# A minibinder against PhoB, one substitution at a time

The target is PhoB, the OmpR-family phosphate regulon response regulator of a two-component system, from an unclassified Bradyrhizobium.

Target sequence: MEVPKNQASKQLSDGDEQSNSARVACSRDHLEFLDVVMDVRTQRVSRSGRPIKMRPVEFRLLQYFLEHPQQVFSRAELLSSIWGQHLHVVSRTVDVHVGRLRKALNKNGQPNCIRTVHSRGYSLDAQD

Starting binder sequence: SLINRIRRLIRRIRRIIAQGILSEEHEEFLEALLDYLIEILQEMLAGQEIPEDEKEFIRSLIEYTDNLIEEYDRRNQ

Computed backbone of the complex, before any changes:
């Protein structure tokens, strides 16, 4: 673990974190992939260091992607995960919210990182 | 022209929402789509290029939505 790395903790994301146990706890509340960073505790998102204002549904959608980077999710999986107890949502509603999420993430000319995987669904993909 | 299709669909969505005949799930979809289309239209009118894969994405939503609205119009006479 302290595997110098992964946690990466000590030498990179946590700049001046002073406690080992705090670092582990923060990593569960601190999600990132490439230049996208989310602080779950404060409900804040940034990309390339610039804050992004995000509506609740798009925030939850991004959180789910950040918890499973590069994993491909079908519309049904995204629907179940985000709207679980309200399964009366049309599946194409997922497409709308993905589009809005992309707009929020790409607002400053950043490359798209929510990839449509043809015939399968969507993925947060570091390969632009 | 995709701009003209988006403008027409926005008007149709507003009209059908105002009729108060939509199911809860279709109303939710159309309200979310309306917001998205307005943002896209604003970008296009400002001269920004929309990527081709995003244009195809929008065309697919337009086609689905046109059919949905047509179905409600048929039922409502």

All structures and effects on binding described here are computed, not measured.

## The contacts from target Trp83 to Val96

The first step is Ser60Tyr, in the binder's third helix, where the serine hydrogen-bonds to target Arg92. The substitution likely disfavors complex formation, so the starting design remains the running best. The variant cannot be placed reliably on the target, but a large ring may be hard to accommodate beside the arginine.

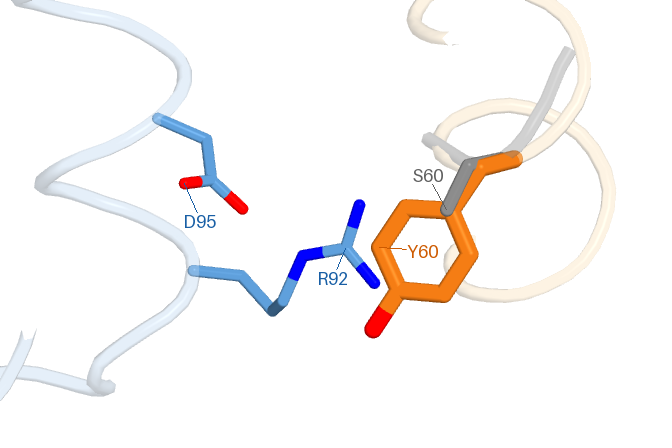
Ser60Tyr overlaid on the earlier design's pose near target Arg92 and Asp95, with the old side chain gray, the new one orange and target residues blue. Dashes in these pictures mark polar contacts in a single prediction; only those that persist from model to model count as bonds in the text.

Phe29Trp enlarges a ring on the binder's second helix that rests against target Arg92, Thr93 and Val96. It is predicted to weaken binding and is set aside. The new contacts are uncertain. Tryptophan is also aromatic and hydrophobic, so the loss suggests that this site is sensitive to size and shape.

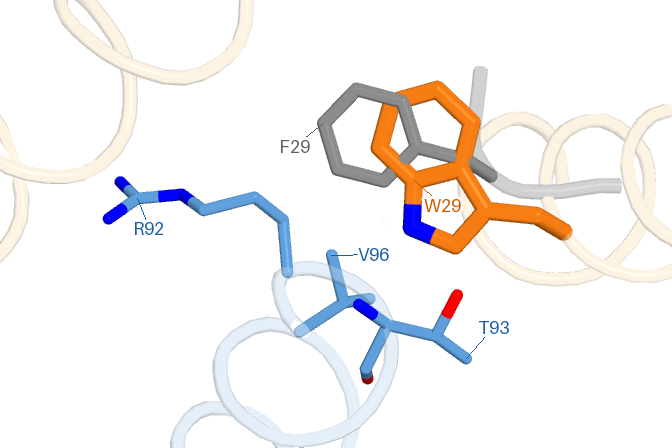
Phe29Trp with target Arg92, Thr93 and Val96.

Glu28Lys reverses the charge of a binder residue that only grazes target Trp83 and Val89. One would expect this variant to bind more weakly than the running best. No dependable arrangement emerges, and the glutamate's faint contacts do not explain the result. Added positive charge may be unwelcome at a target site rich in arginine and lysine.

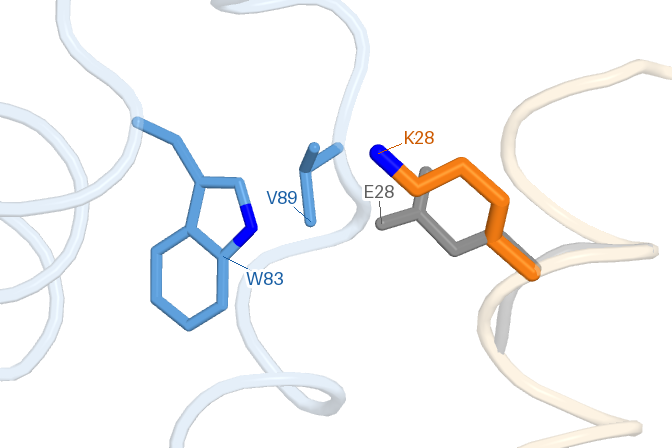
Glu28Lys overlaid on the earlier pose, with target Trp83 and Val89.

Phe29Thr puts a small, polar side chain in place of the binder ring lying on target Arg92, Thr93 and Val96. If it is introduced, binding is expected to weaken. Where this variant sits is unclear, but threonine probably covers too little of the surface that phenylalanine shields from water.

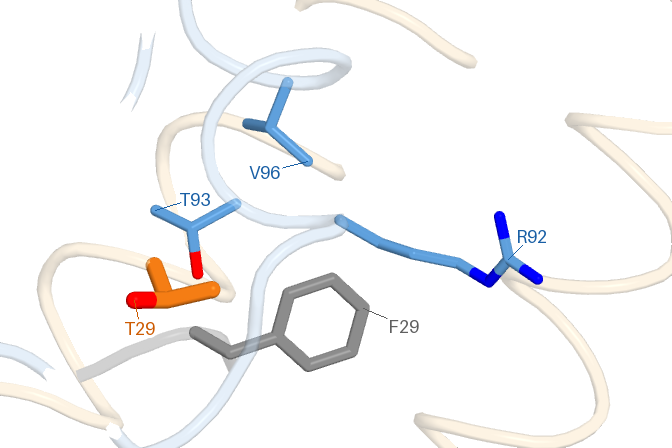
Phe29Thr with target Arg92, Thr93 and Val96.

Ser60Glu replaces the binder's hydrogen-bonding partner for target Arg92 with an acid. It likely leaves complex formation about the same, and serine is retained. The glutamate makes only glancing contact with Arg92. Opposite charges placed near each other do not necessarily form a salt bridge, since the geometry must also suit them.

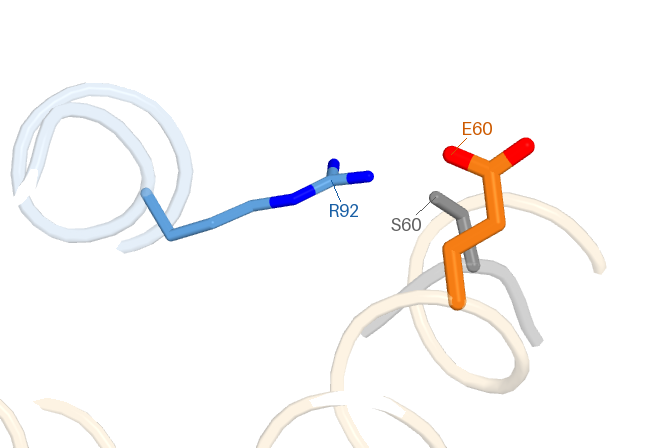
Ser60Glu with target Arg92.

Leu33Trp changes a second-helix residue that sits against target Val96. The substitution weakens predicted binding and is not kept. The modelled complex is too uncertain to read contacts from, though the much larger tryptophan plausibly crowds a close fit between two aliphatic side chains.

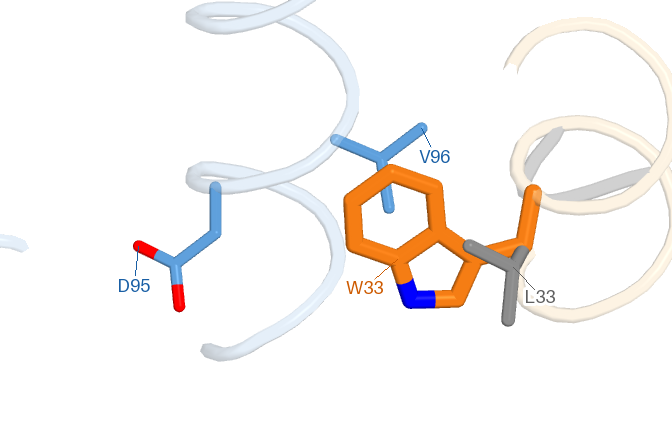
Leu33Trp overlaid on the earlier pose, with target Asp95 and Val96.

## Around target Lys103

Glu43Gln removes the charge from a second-helix residue that lies along target Lys103 and forms a salt bridge with it. One would expect the variant to bind about as tightly as the running best, which stays unchanged. Glutamine hydrogen-bonds to the same lysine, and that may make up for the lost ion pair.

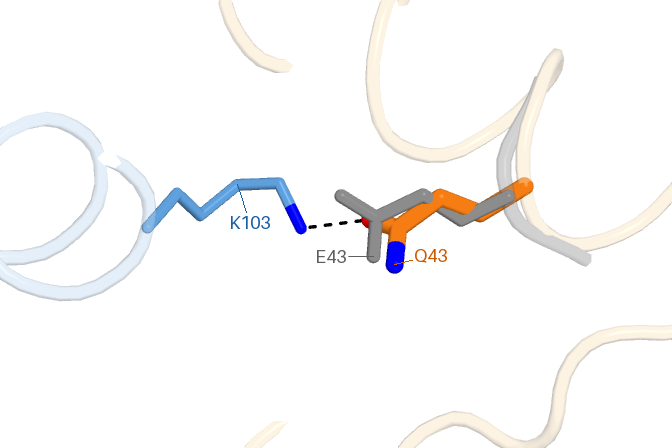
Glu43Gln with target Lys103.

Ile40Thr lies about one helical turn away, where the binder's isoleucine also leans on target Lys103. With this substitution, binding is predicted to improve, and the variant becomes the running best. Threonine forms a hydrogen bond with the lysine. The likely advantage is that a hydroxyl can engage lysine's charged tip, whereas isoleucine suits only its hydrocarbon stem.

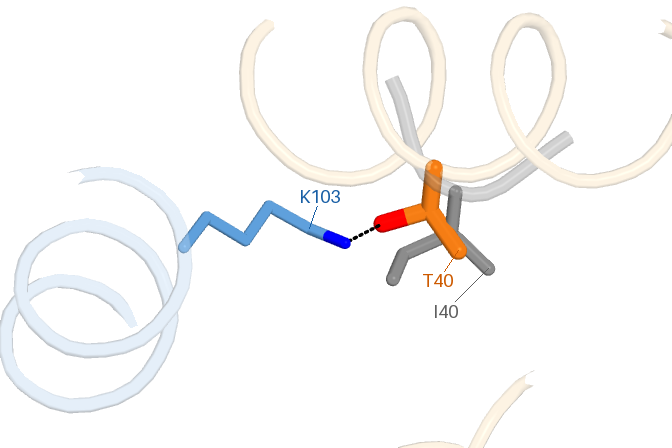
Ile40Thr with target Lys103.

## The surface around target Arg92 and Asp95

With Thr40 carried forward, Phe57Met changes a third-helix ring that lies over target Asp95 and Gly99. It likely disfavors complex formation strongly. No trustworthy placement is found for the variant. Glycine has no side chain and leaves the target helix open to a flat ring, which flexible methionine may imitate poorly.

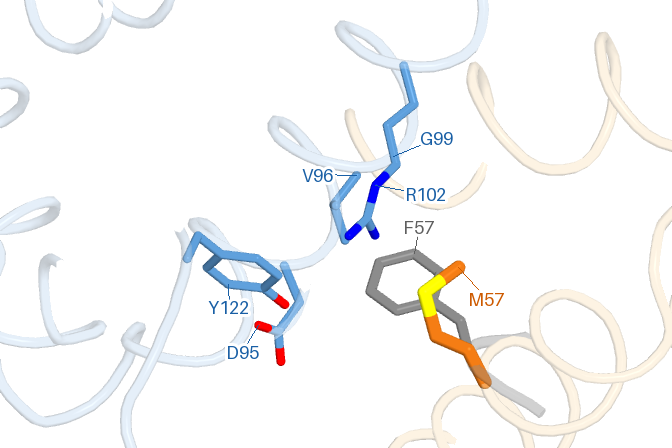
Phe57Met overlaid on the earlier pose, with target Asp95, Val96, Gly99, Arg102 and Tyr122.

Phe29Ile offers target Arg92, Thr93 and Val96 a branched aliphatic side chain in place of the ring they touch. It greatly weakens computed binding. The isoleucine's contacts cannot be assigned with confidence, but hydrophobicity alone seems insufficient here without the reach and flat face of phenylalanine.

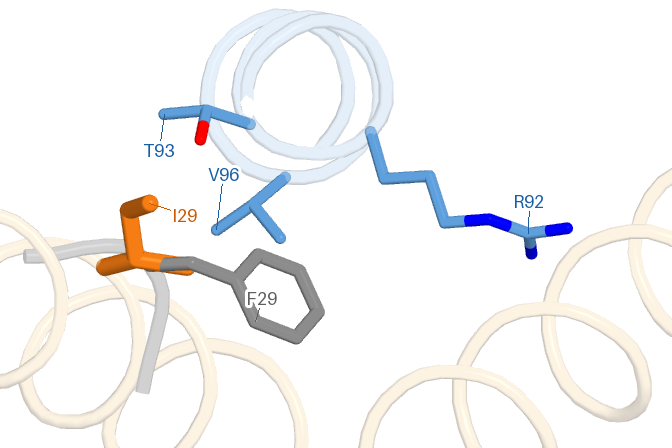
Phe29Ile with target Arg92, Thr93 and Val96.

Phe57Tyr adds a hydroxyl to the binder ring covering target Asp95 and Gly99. One would expect weaker binding than with the running best. The bound geometry is unresolved. The hydroxyl may lack room, or it may be taken out of water without finding a hydrogen-bond partner.

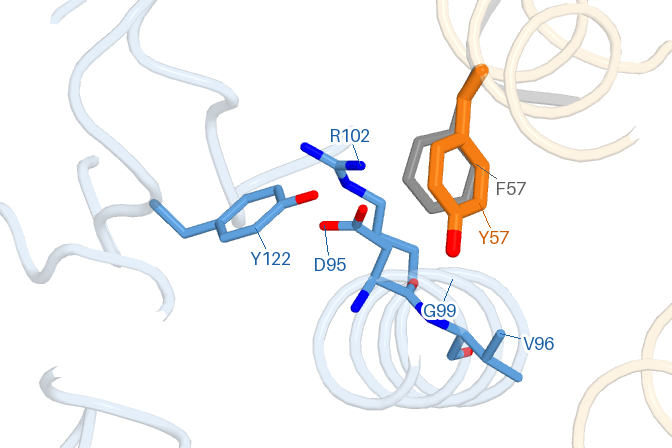
Phe57Tyr overlaid on the earlier pose, with target Asp95, Val96, Gly99, Arg102 and Tyr122.

Tyr64Ile changes a third-helix residue that rests on target Arg92. If it enters the binder, binding is expected to weaken. The prediction gives no firm view of the new contacts. Aromatic rings often lie favorably along arginine side chains, and the shorter isoleucine probably cannot offer the same surface.

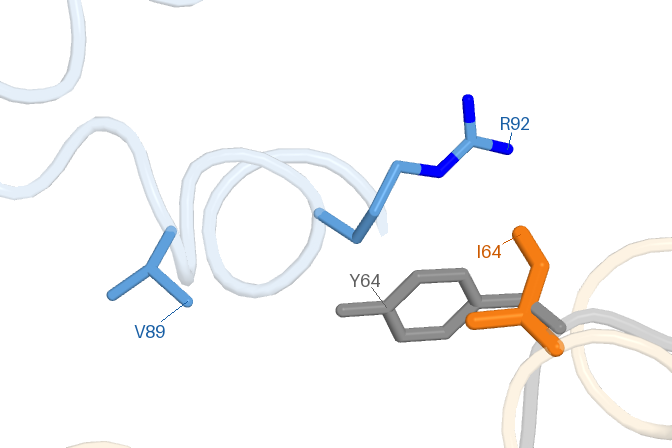
Tyr64Ile with target Val89 and Arg92.

Phe29Ala leaves a methyl group where the binder's ring meets target Arg92, Thr93 and Val96. This likely disfavors complex formation by a wide margin. The variant has no convincing docked position, perhaps because removing the ring leaves a gap. Larger, smaller, polar and aliphatic replacements have now all fallen short of phenylalanine.

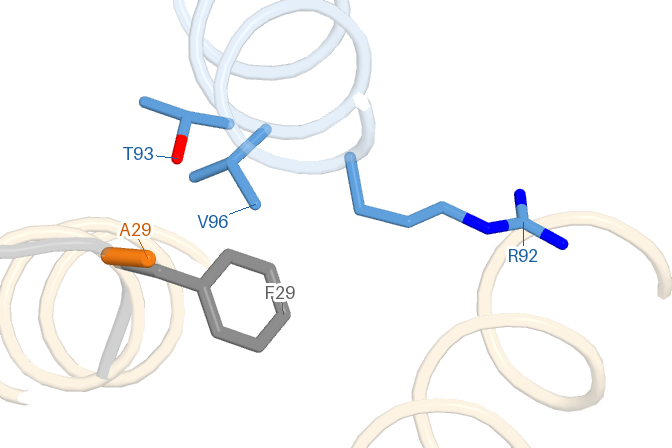
Phe29Ala overlaid on the earlier pose, with target Arg92, Thr93 and Val96.

Ser60Glu comes up again, now in the binder carrying Thr40, where the serine still hydrogen-bonds to target Arg92. It leaves predicted binding essentially unchanged and is not adopted. This time the glutamate has no lasting contact with the target, which suggests that the serine's hydrogen bond contributes little.

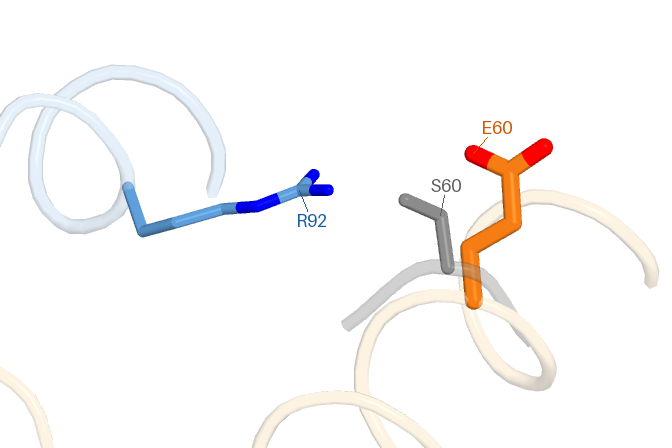
Ser60Glu beside target Arg92.

## The target's His88 loop and the adjoining helix

Glu25Ala shortens a second-helix side chain that touches Val89 and Val90 in a target loop. One would expect this variant to bind far more tightly, and it becomes the running best. Alanine nestles against target His88 and Val89. A methyl group probably suits this valine-rich loop better than a carboxylate, which is costly to strip of water. Alanine also favors helix formation, which may help.

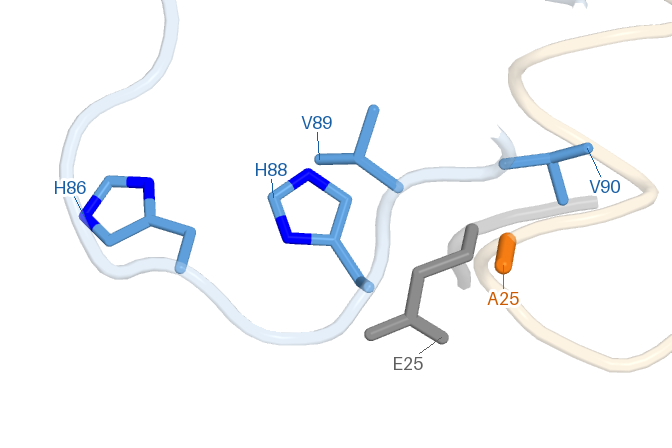
Glu25Ala with target His86, His88, Val89 and Val90.

In the Glu25Ala/Ile40Thr binder, Tyr64Arg exchanges the ring lying against target Arg92 for a positive side chain. If it is introduced, binding is predicted to weaken sharply. No reliable complex is available to inspect. Loss of the ring could explain both this result and that of Tyr64Ile, with repulsion between the arginines as a possible extra cost here.

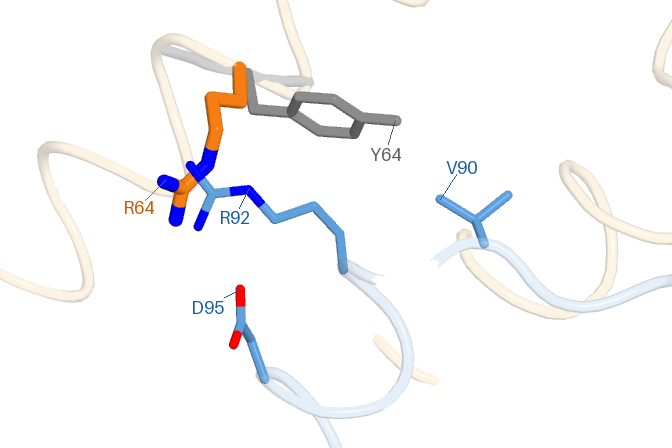
Tyr64Arg overlaid on the earlier pose, with target Val90, Arg92 and Asp95.

Ala32Asp places an acid where the binder's second helix meets target Val96. It likely disfavors complex formation heavily and is dropped. The aspartate presses against target His97 and hydrogen-bonds to it, while binder His26 gains contact with target Val90. These additions apparently cannot repay losing the Val96 contact and bringing a charge close to a nonpolar patch.

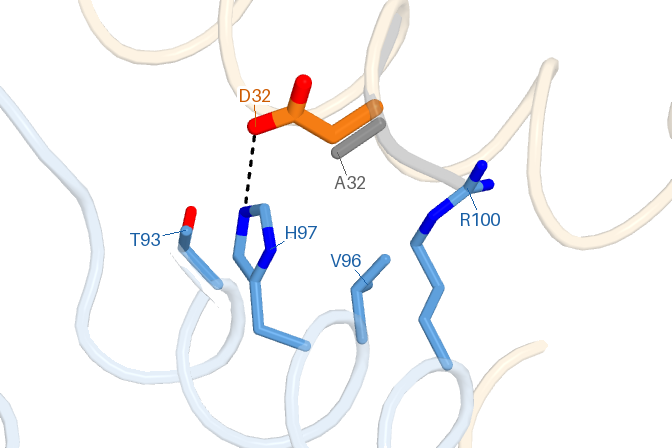
Ala32Asp with target Thr93, Val96, His97 and Arg100.

## The binder's third helix and the partners of target Lys103

Thr65Ala changes a third-helix residue with no persistent target contact. It strengthens predicted binding and joins the running best. The alanine has no stable hold on the target either, but binder Glu28 gains a hydrogen bond to target Trp83. The effect is presumably indirect: alanine suits a helix better than beta-branched threonine does, and it may steady the binder or adjust how its helices pack.

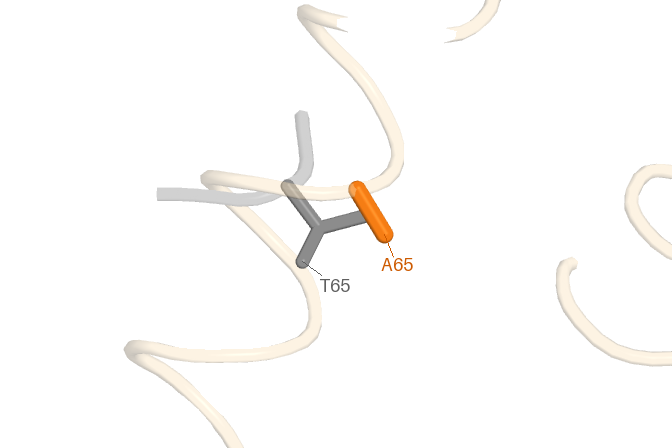
Thr65Ala, with no target residue near enough to be drawn.

Glu43Asp shortens the binder acid that lies along target Lys103 and pairs with its charge. One would expect binding about as tight as that of the running best, so glutamate stays. Aspartate keeps the salt bridge, but binder Thr40 loses its hydrogen bond to the lysine. Elsewhere, binder Glu24 touches target His88, binder Ala25 forms a backbone-to-backbone hydrogen bond with that histidine, and binder Tyr36 meets target Val96. The gains and losses may roughly cancel.

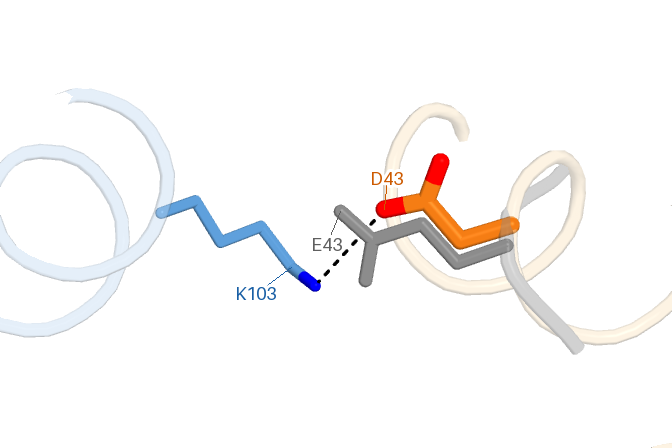
Glu43Asp with target Lys103.

## The interface as a whole

The best design of the series is Glu25Ala/Ile40Thr/Thr65Ala. It is predicted to bind far better than the starting design, and its interface is modelled with confidence.

Final binder sequence: SLINRIRRLIRRIRRIIAQGILSEAHEEFLEALLDYLIETLQEMLAGQEIPEDEKEFIRSLIEYADNLIEEYDRRNQ

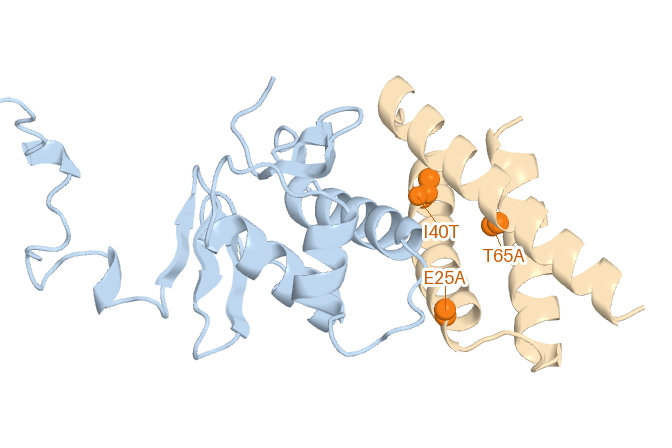
The whole final complex, with the target pale blue, the binder pale orange and the side chains that differ from the start as orange spheres.

The predictions favor a closely fitted, largely hydrophobic binder face along the target helix from Arg92 to Gly99. Binder Phe29 covers target Arg92 and Val96, binder Phe57 lies over target Asp95, Gly99 and Tyr122, and binder Tyr64 meets target Val90 and Arg92. Binder Ala32 and Leu33 complete the packing around target Val96. Every replacement tried at these positions lowers predicted binding, even the exchange of one aromatic ring for another.

Around that face, the predictions favor polar partners for target Lys103: threonine over isoleucine at binder position 40, and glutamate, aspartate or glutamine about equally at 43. Binder Glu54 also forms a salt bridge with that lysine, as binder Asp35 does with target Arg55 and Arg100, though no step tests either acid. Alanine is preferred at binder position 25, against the target loop, and at 65, where it seems to act through the binder's own structure. Binder position 60 accepts serine or glutamate.

The binder changes that the predictions argue against are loss of the rings at 29, 57 and 64, larger aromatic side chains at 29, 33, 57 or 60, an acid at 25 or 32, and positive charge at 28 or 64.